The binder covers a mixed surface of helices and loops on a bacterial winged helix-turn-helix transcriptional regulator. The patch includes a stretch rich in arginine and glutamine, an acidic loop, and a helical segment where small residues sit among aromatic and polar ones.

Target sequence: MKPFVRVMKALSDPSRVKIMKLLQRRQLCVCELTAGLGLAQPTVSKHLKILEEAGLVTSTKEGLWVNYRLADGESSPYAAALIGNLRHWLNDDPEIMRLYERLPHLNRETLCGK

The starting design is an antibody Fv: VH: QVQLQESGPGLVKPSETLSLTCTVSGFSISYYEMHWVRQAPGKGLEWLGVISSLGFTEYNTPFTSRLTISVDTSKNQFSLKLSSVTAADTAVYYCARGNITGFKHWGQGTLVTVSS VL: EIVLTQSPDFQSVTPKEKVTITCRASQSVGSNLHWYQQKPDQSPKLLIKHASTLASGIPSRFSGSGSGTDFTLTINSLEAEDAATYYCQQGYSSPDTFGQGTKLEIK

The two are predicted to dock like this:
């Protein structure tokens, strides 16, 4: 039961749901997510750690950047189910639609390299 | 061990319905989105569609009127039906498990020939 | 729908040489572009995910790069078993699409 509860708790937060919906469109670094969400960077980093520990997101290094993306679901069937179904959920939600309008303007070289 | 295997008739007559089943093992299909991809002889890969673990489907645009993907979780299977087939539907049909991060698990493929 | 265009369609190459295959997307896919290898009479095999991440069990001579619309698959020292057809694929936006393929042959 613990692995199931970990995944469900990870998505019981509006900011973490928004992170998942943004990552459906492309991988993002912490400062891009920070700018997109309008939250403090330590807060976004904590959210990403919670999502990563639940098997919902992963990261890779690209030079000096750490890029976050959706996990492949190989480590948790519960994470796989939520990753797959969230693609179909909340696409008409006004907050999610506003996030998607901002996404093309998030550029790590402008936002993160300052 | 994750395994996928396509099955169904290798020969289908024009205008009839092509019907295939993918049987999976090593995982419960109830948690994963599942895809159909085909490849005509000597041609490239063509994505046909996907079914989510909750039954949401999306189909490639040319197939929206002819394609049905369904799942039977009690048998750990999902299926493809393609109606009104022509010779252009002759291909190797693959089932695959994957998501936006890529298709890591593929069946071996089954050739379906559309011929009189 | 996002069209993926690969270059070249075909390449005959000498073992031990470096091979570069490109994939261009008709619109940005960010880094959600994947590469597959397909040998004759076999199913496709995932090589590279998210433009640059090597899939499990894939030799380090394979690498990928790019973001947005322009992507590259590189084989740094070609081996005979690398003769295959290579496809790029995006799942960023429905419908999922594949490039037309690049066939590599050994001289």

All structures and binding outcomes here are computational predictions, and none has been measured. Binder residues are marked VH or VL, and numbering runs sequentially along each chain rather than following an antibody scheme.

## Trial 1: VH 99 and VL 93

Swap in VH Asn99Trp and VL Ser93Gly and the Fv ends up a weaker predicted binder than the starting design. In CDR-H3, VH Asn99 hydrogen-bonds to the backbone of target Ala71 and Asp72, whereas the tryptophan rests against target Ile83 instead. VL Ser93 only grazes target Arg87, and glycine makes no lasting contact.

VH Tyr32 and VH Glu33 gain polar contacts, while VH Lys104 leaves target Glu74. Losing the asparagine's backbone bonds is a plausible cause, but the two mutations aren't tested separately. The starting design remains the running best.

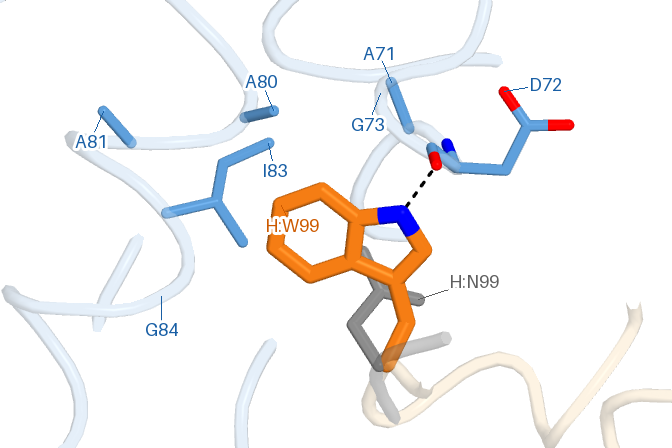
VH Asn99Trp, with the old side chain in gray, the new one in orange, and target residues including Ala71, Asp72 and Ile83 in blue. Here and below, any dashes link polar atoms that lie close in one sampled model; some don't hold up in repeat predictions, and the text doesn't count them.

## Trial 2: VH 99 and VL 92

There is reason to expect that VH Asn99Asp with VL Tyr92Ser makes binding much weaker. Beforehand, VH Asn99 holds the backbone of the target's acidic loop and VL Tyr92 lies against target Arg25 and Arg26. The mutant can't be placed reliably, so its contacts are unknown. A negative charge beside target Asp72 could be costly, as could removing an aromatic ring from the arginines. Neither mutation is kept.

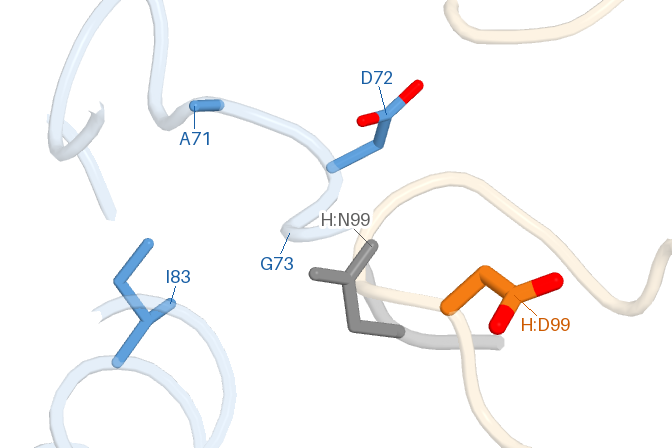
VH Asn99Asp, shown with target Ala71, Asp72, Gly73 and Ile83.

## Trial 3: VH 31

VH Tyr31Leu is expected to weaken binding. This CDR-H1 tyrosine sits against target Pro77, Tyr78 and Ala81, with a hydrogen bond between its backbone and that of Ala81. Leucine preserves everything except the contact with Tyr78. That suggests hydrophobicity alone isn't enough here, and that the reach or flat face of a ring matters. The tyrosine stays.

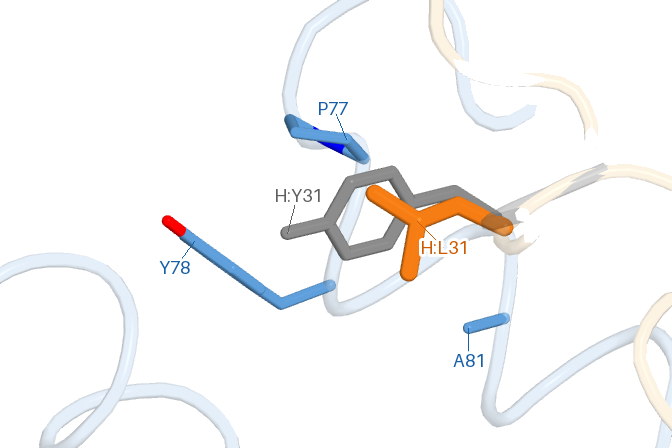
VH Tyr31Leu beside target Pro77, Tyr78 and Ala81.

## Trial 4: VL 91

Compared with the running best, VL Gly91Ala produces tighter predicted binding. Glycine and alanine both merely brush target Arg87 from this CDR-L3 position, but the neighbouring VL Tyr92 gains a backbone hydrogen bond to that arginine. Alanine allows fewer backbone conformations than glycine, so it may help by steadying the loop in a useful shape. The mutation is carried forward.

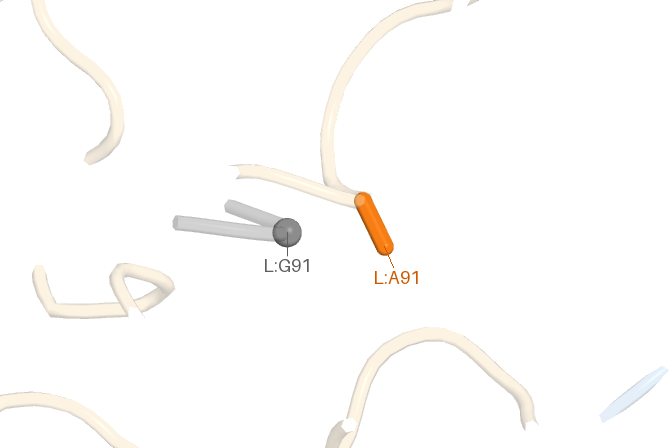
VL Gly91Ala, with no target residue close enough to be drawn.

## Trial 5: VH 31

Swap in VH Tyr31Phe and the modelled Fv binds about as well as the running best. In this background the tyrosine contacts target Pro77 and Tyr78 and makes its backbone bond to target Ala81, and phenylalanine does the same. Taken with the leucine result, this points to the ring as the useful part, with the hydroxyl dispensable. The running best is unchanged.

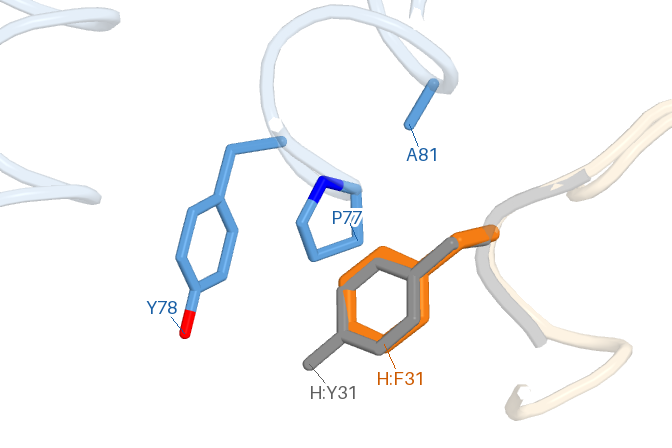
VH Tyr31Phe next to target Pro77, Tyr78 and Ala81.

## Trial 6: VH 97

There is reason to expect that VH Arg97Asn makes binding far weaker. The arginine, at the base of CDR-H3, forms a salt bridge with target Glu74. Asparagine is shorter and neutral, and finds no stable partner on the target.

VH His105 also loses its hydrogen bond to Glu74, while VH Tyr32 and VH Thr101 come away from target Pro77 and Leu70, respectively. Gains around CDR-H2 don't compensate. The arginine probably anchors its neighbours as well as supplying a charge, and it is retained.

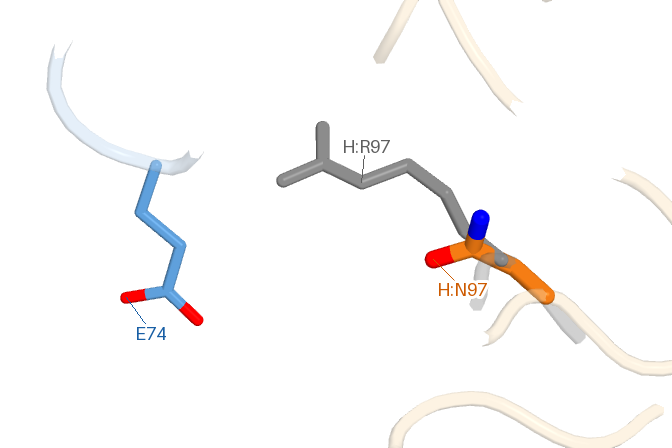
VH Arg97Asn and target Glu74.

## Trial 7: VH 52

VH Ser52His is expected to leave binding about as it is. In the running best, this CDR-H2 serine is only in marginal contact with target Asn85, and histidine instead leans on target His88. The added contact brings no clear benefit, perhaps because fitting in the larger ring has a cost of its own. It isn't carried forward.

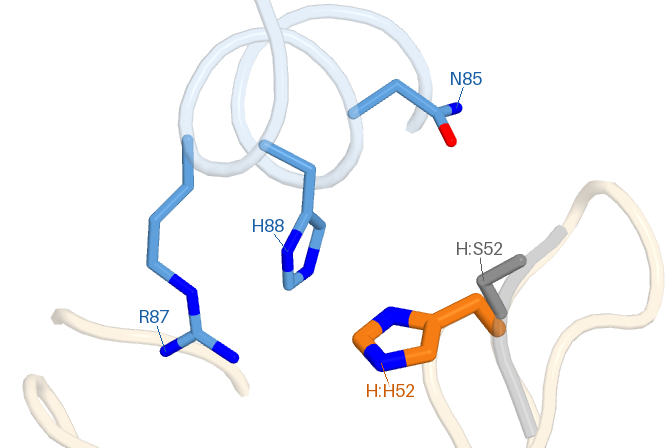
VH Ser52His among target Asn85, Arg87 and His88.

## Trial 8: VH 105

Set against the running best, VH His105Lys produces much looser predicted binding. The CDR-H3 histidine both touches and hydrogen-bonds to target Glu74. Lysine hardly reaches that residue, and VH Lys104 loses its contact there too.

A positive charge near a glutamate looks attractive on paper, but this spot seems to depend on how the compact ring positions its hydrogen bond. The histidine stays.

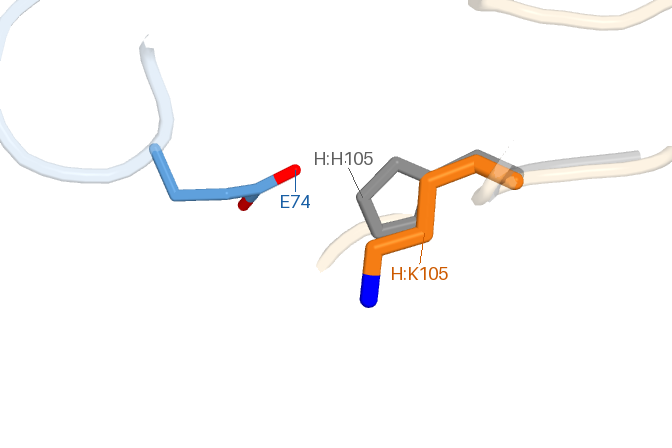
VH His105Lys and target Glu74.

## Trial 9: VH 53 and VH 105

Swap in VH Ser53Gln together with VH His105Lys and the Fv ends up a far weaker binder in the prediction. The original residues hydrogen-bond to target Asn85 and Glu74, respectively, and the mutant gives no trustworthy bound arrangement to compare. Since the lysine alone already causes a large drop, this trial says little about the glutamine. Both are dropped.

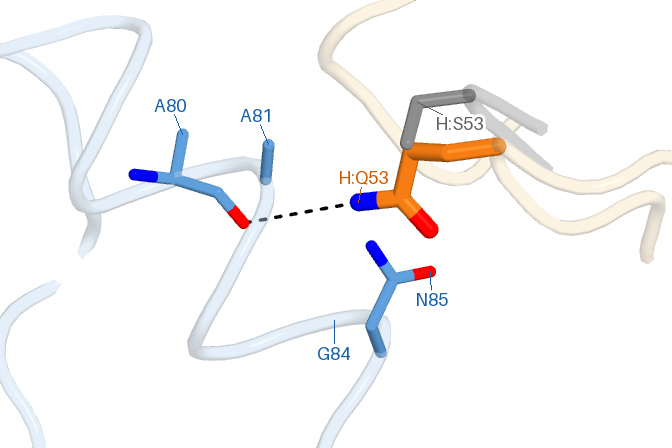
VH Ser53Gln, shown with target Ala80, Ala81, Gly84 and Asn85.

## Trial 10: VH 34 and VH 56

There is reason to expect that VH Met34Val with VH Phe56His makes binding stronger. Neither residue at VH 34, in CDR-H1, has a persistent target contact, so any effect there is presumably indirect. VH Phe56, in CDR-H2, has none in the running best either, but histidine settles against target His88.

Elsewhere, VH Ser52 gains a hydrogen bond to target Asn85, and VH Asn99 gains one to the backbone of target Asp72. VL Asn32 and VL Tyr92 lose theirs to target Arg25 and Arg87. The smaller, more polar ring may suit this edge of the site, though neither mutation can be credited alone. Both are carried forward.

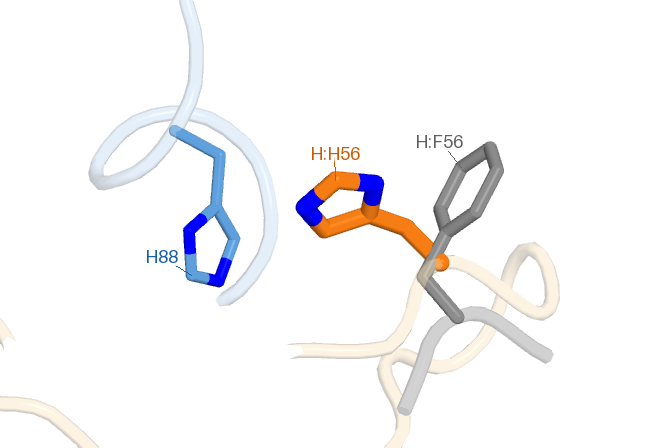
VH Phe56His beside target His88.

## Trial 11: VH 104

VH Lys104Arg is expected to leave binding essentially unchanged. Both side chains lie against target Glu74 from CDR-H3, and arginine adds a salt bridge to target Asp72. That aspartate already pairs with VL Lys49, which may be why another positive partner adds so little. The running best keeps its lysine.

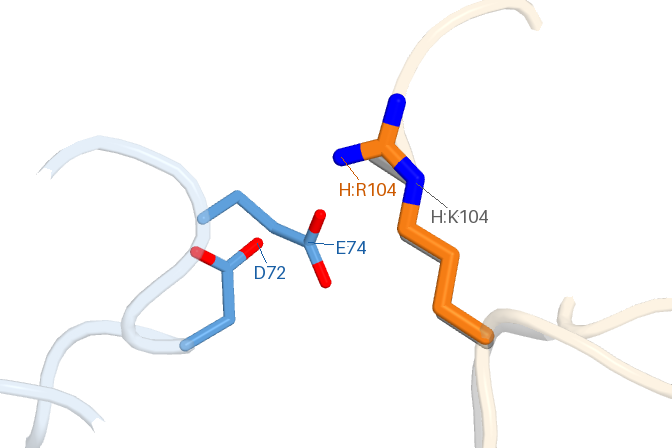
VH Lys104Arg with target Asp72 and Glu74.

## Trial 12: VL 31 and VL 92

Relative to the running best, VL Ser31Lys plus VL Tyr92Ser produces looser computed binding. In CDR-L1, VL Ser31 fits closely along the target, touching Arg26 and hydrogen-bonding to the backbone of Arg25 and Gln27. Lysine trades this for contact with Gln27 and a salt bridge to target Glu62. VL Tyr92 lies along target Arg25 and hydrogen-bonds to it, while serine only skims Gln24 and Arg25.

Several VH contacts rearrange as well. The new salt bridge apparently doesn't repay the lost fit, though the blame can't be divided between the mutations. Neither is kept.

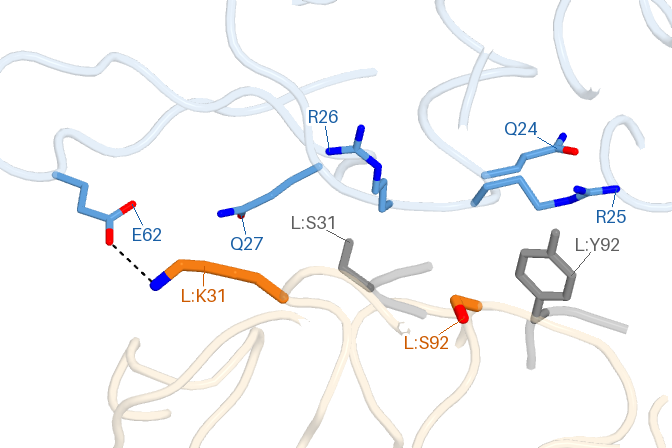
VL Ser31Lys and VL Tyr92Ser with target Gln24, Arg25, Arg26, Gln27 and Glu62.

## Trial 13: VH 31

Swap VH Tyr31Phe into the updated running best and predicted binding ends up about the same. Either ring contacts target Pro77, Tyr78 and Ala81, and the backbone hydrogen bond persists. The hydroxyl therefore looks optional in this background too. With no advantage to switching, tyrosine remains.

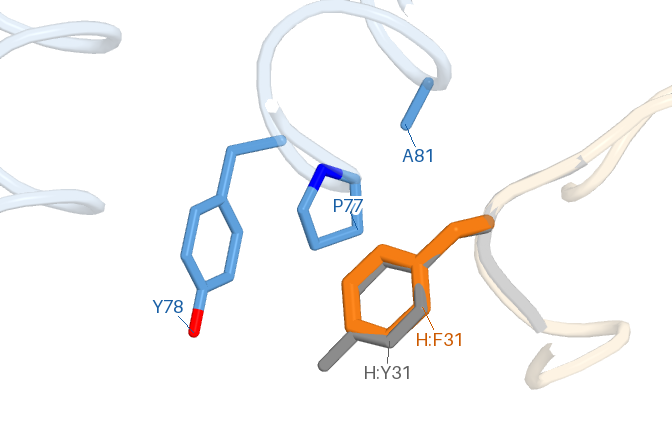
VH Tyr31Phe against target Pro77, Tyr78 and Ala81.

## Trial 14: VL 49

There is reason to expect that VL Lys49Phe makes binding weaker. Although it is a framework residue, this lysine forms a salt bridge with target Asp72. Phenylalanine gives that up and rests against target Arg69. Pairing with the acidic loop appears to be worth more than the new packing, and the lysine is retained.

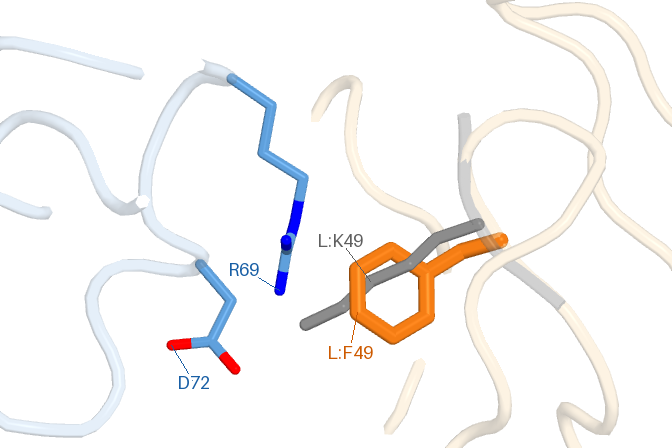
VL Lys49Phe near target Arg69 and Asp72.

## Trial 15: VH 52

VH Ser52Thr is expected to improve binding. Serine here hydrogen-bonds to target Asn85, whereas threonine makes only glancing contact with Asn85 and His88, so the contacts don't explain the gain. The branched side chain might help shape CDR-H2, but that is conjecture. The mutation joins the running best.

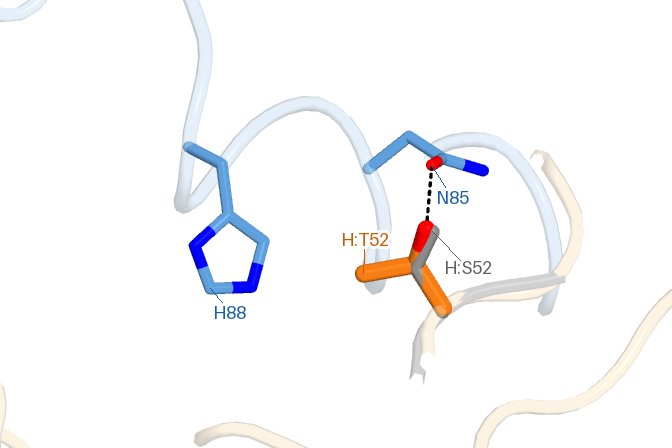
VH Ser52Thr near target Asn85 and His88.

## Trial 16: VL 91

Compared with the running best, VL Ala91Asp produces far looser predicted binding. Both residues hydrogen-bond to target Arg87 through their backbone, and the aspartate gains no salt bridge with it.

Across the interface, VH Asn99, VH Thr101 and VH Lys104 lose contacts with target Asp72, Leu70 and Glu74, respectively, although VH Tyr32 gains a bond to the backbone of target Gly73. One reading is that an unpaired charge in a spot suited to alanine disturbs CDR-H3. The alanine stays.

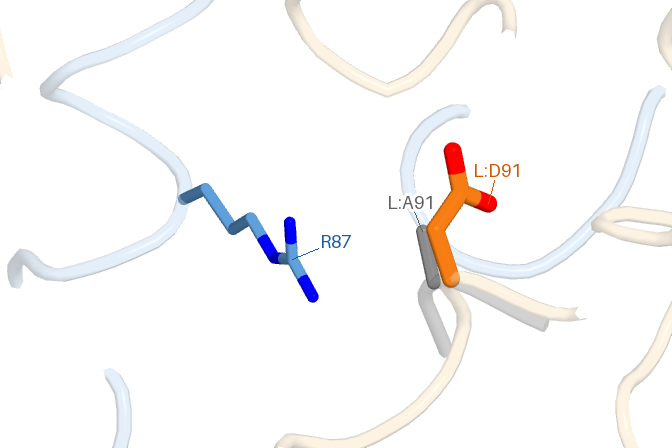
VL Ala91Asp and target Arg87.

## The final design and what the target favors

The overall best is the design from trial 15, which carries VH Met34Val, VH Ser52Thr, VH Phe56His and VL Gly91Ala. It is predicted to bind far better than the starting design, and its interface is modelled with confidence.

Final sequence: VH: QVQLQESGPGLVKPSETLSLTCTVSGFSISYYEVHWVRQAPGKGLEWLGVITSLGHTEYNTPFTSRLTISVDTSKNQFSLKLSSVTAADTAVYYCARGNITGFKHWGQGTLVTVSS VL: EIVLTQSPDFQSVTPKEKVTITCRASQSVGSNLHWYQQKPDQSPKLLIKHASTLASGIPSRFSGSGSGTDFTLTINSLEAEDAATYYCQQAYSSPDTFGQGTKLEIK

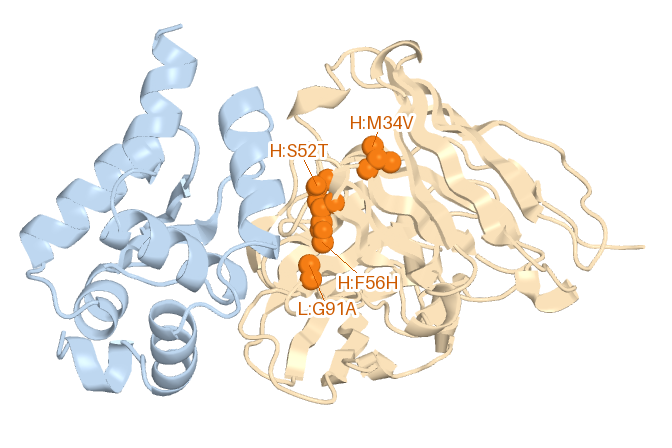
The whole final complex, with the target in pale blue, the binder in pale orange, and side chains that differ from the start as orange spheres.

The predictions favor well-placed partners for the target's acidic loop: VH Arg97 and VH His105 at Glu74, and VL Lys49 at Asp72. VH 104 accepts lysine or arginine. VH Asn99 also looks worth keeping for its backbone recognition, though it is only ever replaced alongside another mutation.

On the helical segment, they favor an aromatic ring at VH 31, either tyrosine or phenylalanine, against target Pro77 and Tyr78. Near target Asn85 and His88, the preference is for threonine at VH 52 and histidine at VH 56, the latter tested only together with VH Val34. Alanine is the favored residue at VL 91, near target Arg87. Along target Arg25 to Gln27, paired mutations support keeping the small VL Ser31 and the aromatic VL Tyr92.

The predictions argue against removing the positive charge at VH 97 or VL 49, and against leucine at VH 31, lysine at VH 105 or aspartate at VL 91. An opposite charge nearby on the target isn't enough to justify a mutation. The predicted gains here come from modest changes that leave the existing salt bridges intact.